# A helical minibinder against a CPL1-like domain from Russulales

The binder covered a surface of strands and loops, with a little helix, on a CPL1-like domain-containing protein from Russulales. This surface ran from an acidic patch, across small and nonpolar side chains, to a basic patch.

Target sequence: MVSSQLCPATLSACPISSDAISRDVNMLITHGFECVDFRTDLESCGGCAVVDASHDCTSIDGVKSVSCVSGRCQVNACQRGFIPSADGELCLPVL

Starting binder, 73 residues: DDYFERLKEQFKGTEYAKMIEEQAKRYDELREELKAAAGNPAKVALIQRKMQNLERLGNKIVEDAKELGVKLN

A model of the two together, with the target as the first chain:
């Protein structure tokens, strides 16, 4: 697996930039990567944020406080005007 | 920088203290990663962007507290 060639056993390789979005080992080495724990990394929760921005828990619209737990964003608090979704993964506007 | 240390002092004893401390912990972890990334400009830029995003969350906590009239230190 690509991540086992670049990162310790429990970590996954994420490209630093969109130039290496493919999981090609050579592209990751050439363009840069970081090793992250998808289970707990706040900015790479459940996957690489450069691939899908929803993996960056800090980017959740309306969020005030958030954690990455078992590869899922868990919203601890939403800004005024938002409430947590039923699964606790998003902040939804209250209209 | 001392951004989150200032917030921890400002929010001490408030209902926001715990969330500030949790964000400060992640910010300190990123600061250590920043030291380890010395000599790699792309990693430095990435880590600085993550730190800026945490500062933005801290700013939202401040805005929320001001709107609710929470007494700060």
């Amino acid at each position: 697996m690509v991540s086992s060639q670049l990162c310790p056993a429990t970590l996954s390789a994420c490209p630093i930039s969109s130039d290496a979005i493919s999981r090609d080992v050579n592209m990751l080495i050439t363009h840069g990567f970081e090793c992250v724990d998808f289970r707990t990394d706040l900015e790479s929760c459940g996957g690489c944020a450069v691939v899908d921005a929803s993996h960056d828990c800090t980017s959740i619209d309306g969020v005030k406080s958030v954690s990455c737990v078992s590869g899922r964003c868990q919203v601890n608090a939403c800004q005024r005007g938002f409430i947590p979704s039923a699964d606790g993964e998003l902040c939804l506007p209250v209209l | 920088d001392d951004y989150f240390e200032r917030l921890k002092e400002q929010f001490k004893g408030t209902e926001y203290a715990k969330m500030i401390e949790e964000q400060a912990k992640r910010y300190d972890e990123l600061r250590e990663e920043l030291k380890a990334a010395a000599g790699n400009p792309a990693k430095v830029a990435l880590i600085q962007r993550k730190m800026q995003n945490l500062e933005r969350l801290g700013n939202k906590i401040v805005e929320d507290a001001k709107e609710l009239g929470v007494k700060l230190n």

The binder's second and third helices faced the target. Its Arg26 and Lys50 met the acidic patch (Glu34, Asp41, Glu43), and its Asp64 and Glu67 the basic one (Lys64, Arg80). Each mutant was made from, and compared with, the best design so far, called the parent. All structures, and all verdicts on binding, came from computation rather than experiment.

## L30I/N53F

L30I/N53F was predicted to weaken binding greatly. In the parent, Leu30 had grazed the target's Glu43, and Asn53 its Asp56 and Thr58. The mutant could not be placed reliably. A phenyl ring may have suited that polar spot poorly, but the two changes were not separated.

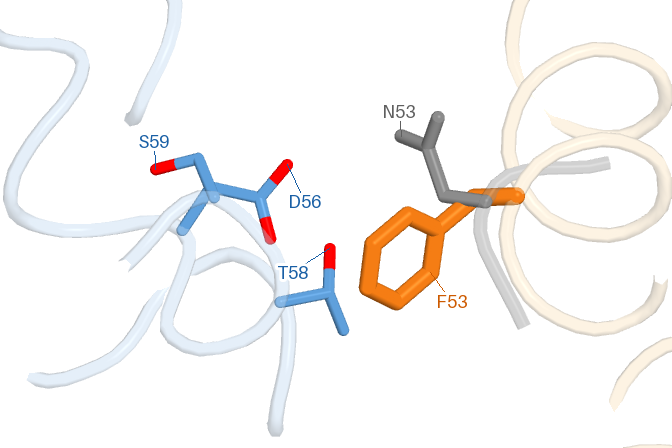
N53F laid onto the parent's pose near target Asp56, Thr58 and Ser59, with the old side chain gray, the new one orange and target residues blue. Only one of the repeated predictions is pictured each time, with dashes for its possible hydrogen bonds; some don't hold up in repeat predictions, and the text doesn't count them.

## L46I

L46I was expected to reduce affinity sharply. Leu46, in the third helix, had rested against the target's Ile16 and Glu34, whereas the mutant had no dependable pose. Isoleucine is the same size but branches nearer the backbone, so shape probably mattered.

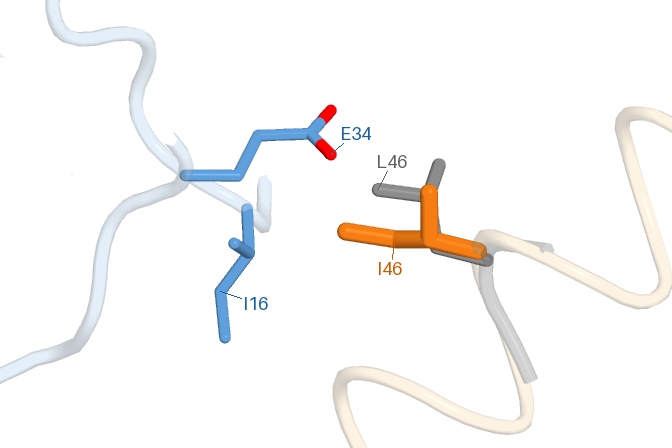
L46I beside target Ile16 and Glu34.

## N53Y/E67Q

A large loss of affinity was expected for N53Y/E67Q, and its placement was uncertain. It put a ring where Asn53 had skirted the target's Asp56 and Thr58, and neutralized Glu67, which had paired with the target's Arg80. Either change could have been responsible.

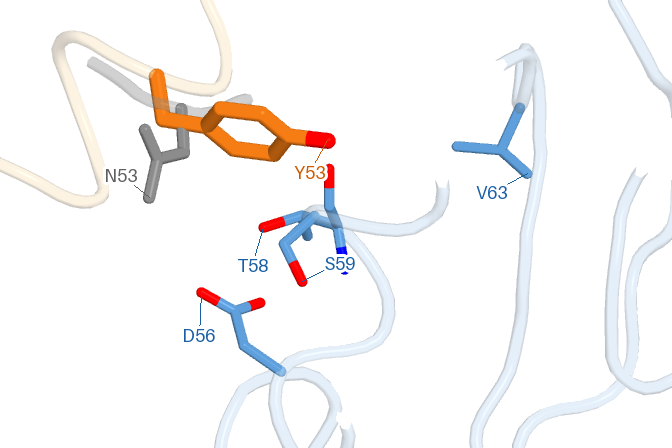
N53Y laid onto the parent's pose near target Asp56, Thr58, Ser59 and Val63.

## K50R

K50R was predicted to strengthen binding, and the mutant became the parent. Like the lysine, Arg50 formed a salt bridge with the target's Glu34 and lay against Glu43, although the binder's Leu46 lost its contact with Glu34. With the partners of position 50 unchanged, the gain may have come from the broad guanidinium group, which can engage a carboxylate through paired hydrogen bonds.

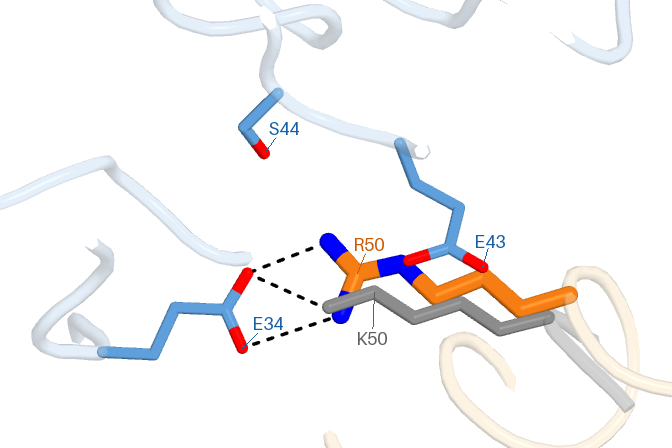
K50R with target Glu34, Glu43 and Ser44.

## L54R

With L54R, binding was predicted to weaken markedly. Leu54 had only brushed the target's Leu42 and Thr58. Arginine reached Glu43 to form a salt bridge, but the binder's Gln23 lost its hydrogen bond to the backbone of target Lys64. The added charge pair evidently did not make up for disturbing the fit.

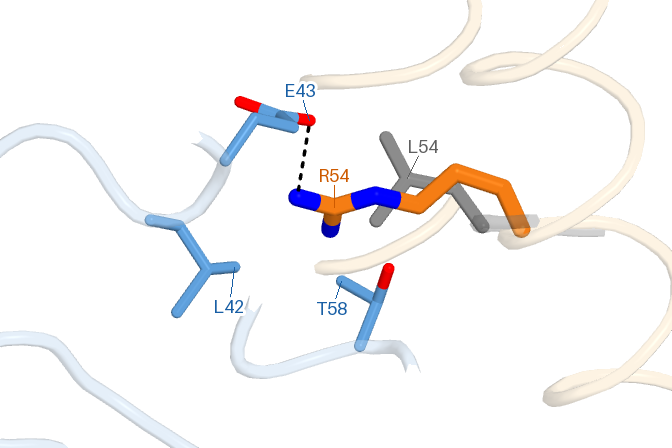
L54R near target Leu42, Glu43 and Thr58.

## L68I

L68I was predicted to leave binding essentially unchanged, and leucine was retained. Near the end of the third helix, Leu68 had leaned on the target's Arg80, which isoleucine scarcely reached. Close contact here seemed dispensable.

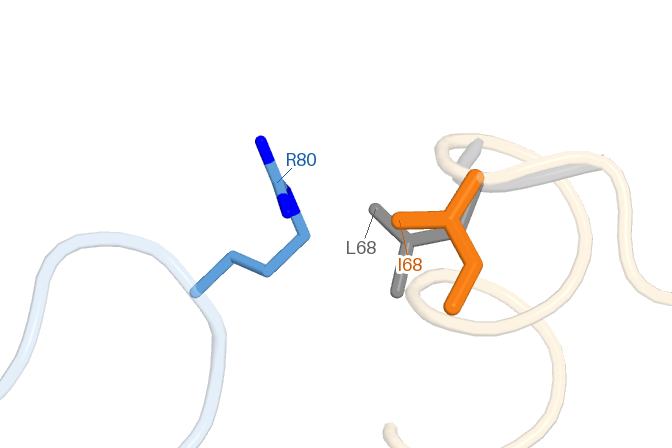
L68I beside target Arg80.

## R26M/D64F

R26M/D64F was expected to reduce affinity severely, and it yielded no convincing complex. Arg26 had formed a salt bridge with the target's Glu43. The binder's Asp64 had formed another with target Lys64 and hydrogen-bonded to the backbone of Arg80. Nonpolar replacements could supply none of these bonds, though each change's share of the loss was unknown.

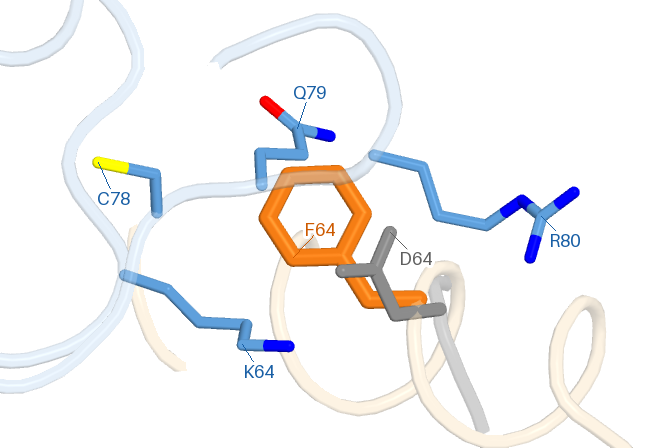
D64F laid onto the parent's pose among target Lys64, Cys78, Gln79 and Arg80.

## E22L/D64E

Enhanced affinity was expected for E22L/D64E, and both changes were carried forward. In the second helix, Glu22 had just reached the target's Asn76, while leucine also lightly touched Ser65, Val66 and Ser67. The longer Glu64 kept the salt bridge to target Lys64 and the packing against Lys64 and Arg80, but gave up the hydrogen bond to the Arg80 backbone.

Elsewhere, the binder's Gln23 switched its hydrogen bond from the backbone of target Lys64 to that of Val66, and its Arg26 settled against target Leu42. The pair may have seated the helices better, but neither change could be credited alone.

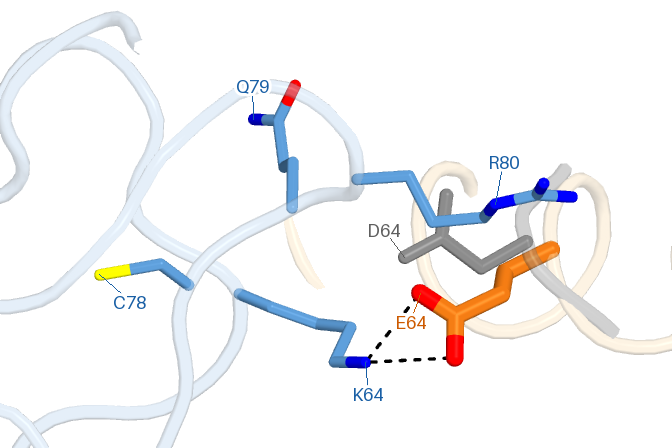
D64E among target Lys64, Cys78, Gln79 and Arg80.

## K60Y

K60Y was predicted to weaken binding. Lys60 had lain against the target's Gln79. The mutant adopted a different pose, in which tyrosine hydrogen-bonded to the backbone of target Gln5 and packed against Cys7 and Pro8. These contacts belonged to a less favored arrangement and added nothing to the original interface.

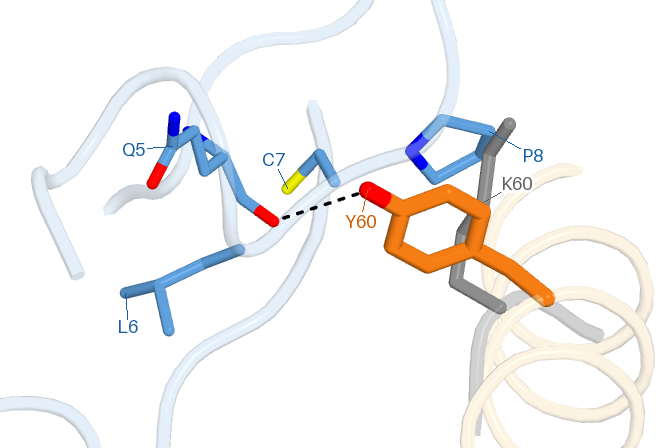
K60Y near target Gln5, Leu6, Cys7 and Pro8, with the parent laid onto the new pose.

## F4Y

F4Y was predicted to strengthen binding, making this mutant the next parent. Neither ring at this position in the first helix made lasting contact with the target. The binder's Gln23 returned its hydrogen bond from the backbone of target Val66 to that of Lys64. The added hydroxyl may have acted through the binder's own fold, but the contacts did not explain the gain.

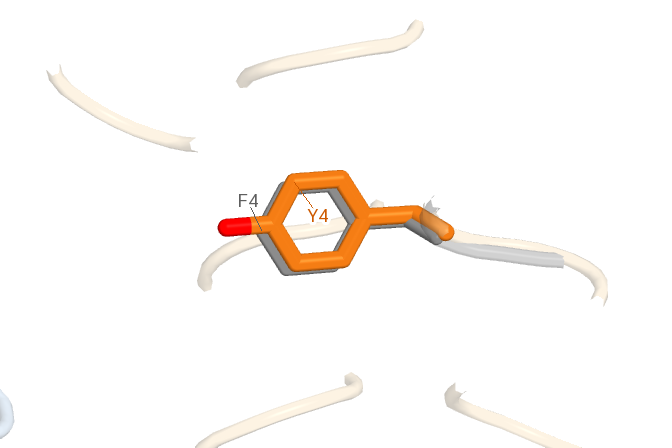
F4Y, with no target residue close enough to be drawn.

## Y16W

Reduced affinity was expected for Y16W. In the second helix, both tyrosine and tryptophan only grazed the target's Lys64. The binder's Arg56 gained a hydrogen bond to the backbone of target Thr58, but its Gln23 lost the bond to Lys64 and its Leu68 came away from Arg80. The larger ring perhaps nudged the helices out of position.

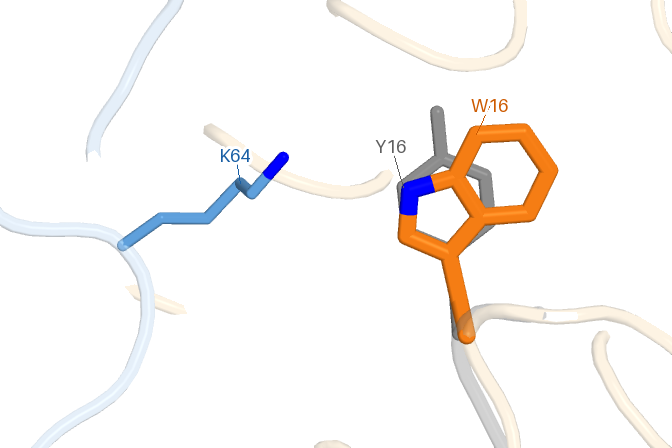
Y16W beside target Lys64.

## I61Y

I61Y was predicted to weaken binding substantially. Ile61, in the third helix, had packed against the target's Lys64, whose side chain offers a nonpolar stem beneath its charge. No trustworthy pose emerged with tyrosine, suggesting too little room for the ring.

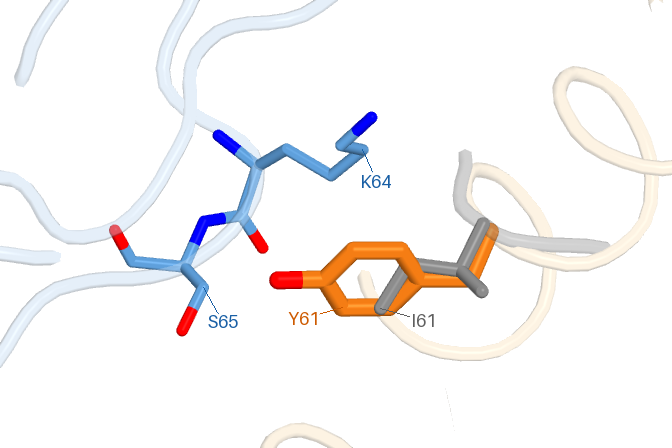
I61Y laid onto the parent's pose near target Lys64 and Ser65.

## L68A

L68A was expected to reduce affinity. Alanine hardly reached the target's Arg80, against which leucine had packed. The binder's Glu64 also lost its packing on Arg80, and its Met19 a contact with target Ala77. Since isoleucine had been tolerated despite an equally faint touch, bulk here probably helped by supporting neighboring residues.

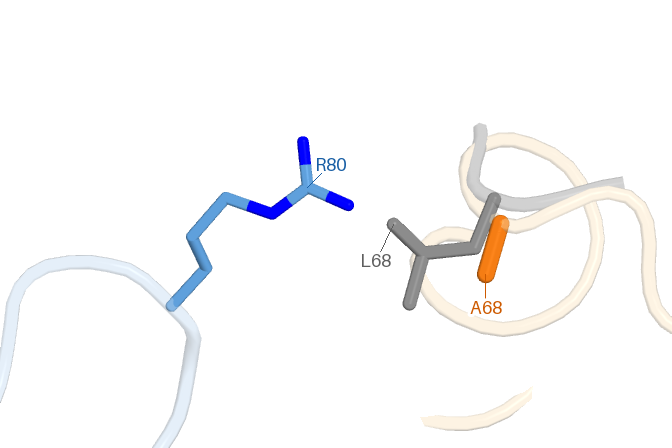
L68A beside target Arg80.

## E67R

For E67R, the prediction was much weaker binding. Glu67 had formed a salt bridge with the target's Arg80, and the mutant had no well-defined pose. Reversing the charge presumably turned attraction into repulsion, in keeping with the earlier loss when E67Q accompanied N53Y.

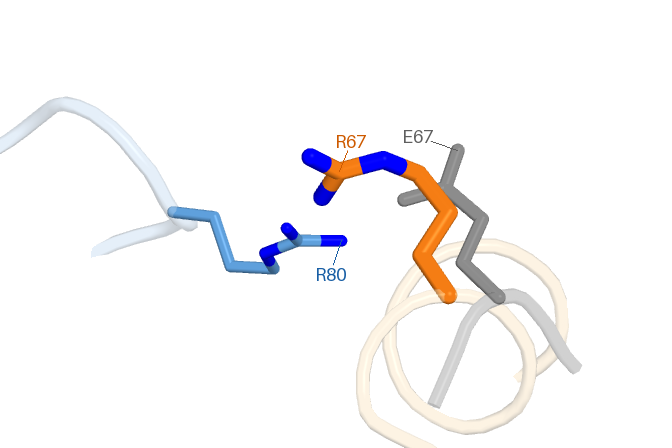
E67R laid onto the parent's pose beside target Arg80.

## L57Y

L57Y was expected to reduce affinity steeply. Leu57, midway along the third helix, had nestled against the target's Thr58 and Val63, and the mutant's position was left unresolved. These short side chains likely suited a compact aliphatic partner better than a long, rigid phenol.

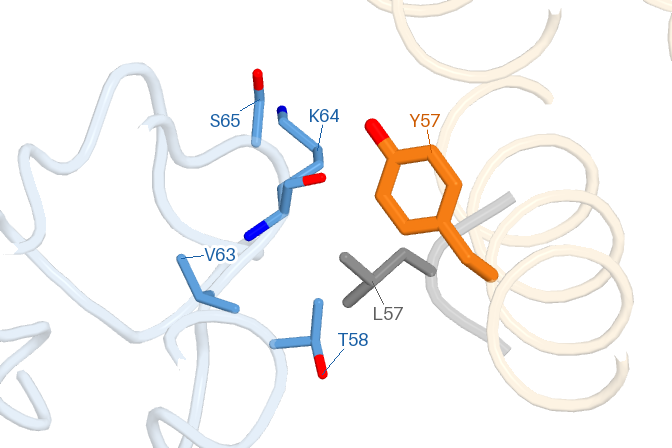
L57Y laid onto the parent's pose near target Thr58, Val63, Lys64 and Ser65.

## L30A/L68D

Binding was predicted to weaken greatly with L30A/L68D, which gave no reliable complex. Leu30 had been in slight contact with the target's Glu43, and Leu68 had packed on its Arg80. Aspartate might in principle have paired with that arginine, but both changes removed nonpolar bulk that may have braced the helices. Their separate effects were unknown.

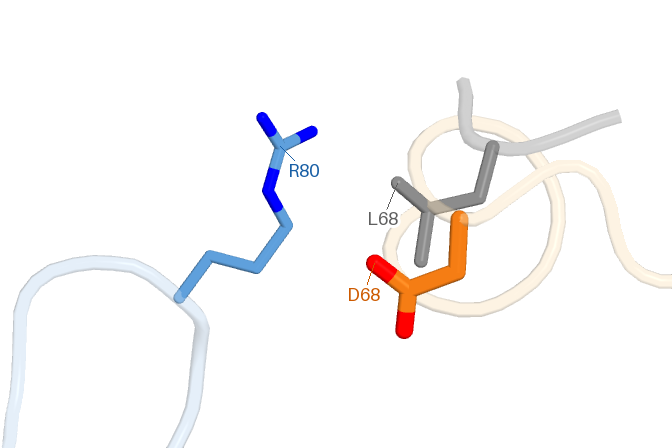
L68D laid onto the parent's pose beside target Arg80.

## L46A

L46A was predicted to weaken binding considerably. Alanine still packed on the target's Ile16, as leucine had, and the only contact lost was between the binder's Met19 and target Ala77. That hardly accounted for so large an effect. Together with L46I, the result suggested that both the size and the shape of leucine mattered.

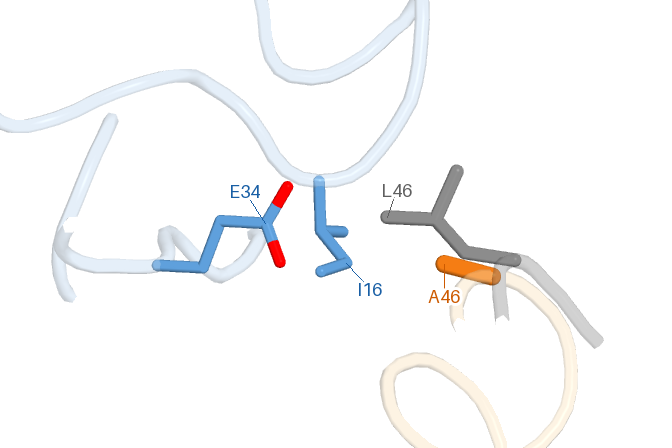
L46A beside target Ile16 and Glu34.

## The resulting design and the target's preferences

The best design combined F4Y, E22L, K50R and D64E. It was predicted to bind far more strongly than the starting binder, with a confidently modelled interface.

Final sequence: DDYYERLKEQFKGTEYAKMIELQAKRYDELREELKAAAGNPAKVALIQRRMQNLERLGNKIVEEAKELGVKLN

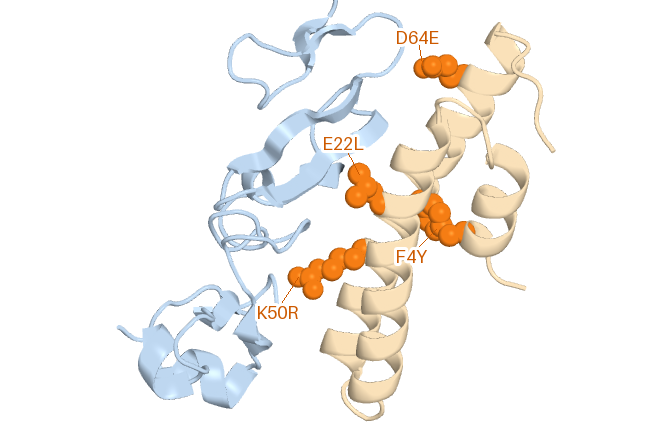
The whole final complex, with the target pale blue, the binder pale orange and side chains that differ from the start as orange spheres.

The predictions favored complementary charges at both patches. On the acidic side, the binder's Arg26 paired with target Asp41 and Glu43, and arginine was preferred to lysine at position 50, facing Glu34. On the basic side, the binder's Glu64 and Glu67 paired with target Lys64 and Arg80, respectively.

For packing, they favored aliphatic side chains of the proper shape: the binder's Leu46 on target Ile16, Leu57 on Thr58 and Val63, Ile61 on Lys64, and leucine or isoleucine at 68 near Arg80. The binder's Met19, Ala42 and Lys60 added further packing, and its Gln23 bonded to the target's backbone. Leu22 was favored only as tested with Glu64, and Tyr4 apparently helped indirectly.

The predictions disfavored larger aromatic side chains at binder positions 16, 57, 60 and 61, alanine at 46 or 68, isoleucine at 46, and arginine at 54 or 67. Rings at 53 and 64 also fared poorly, though only alongside other changes. Overall, modelled binding gained from modest adjustments that preserved the charge pattern and the aliphatic fit.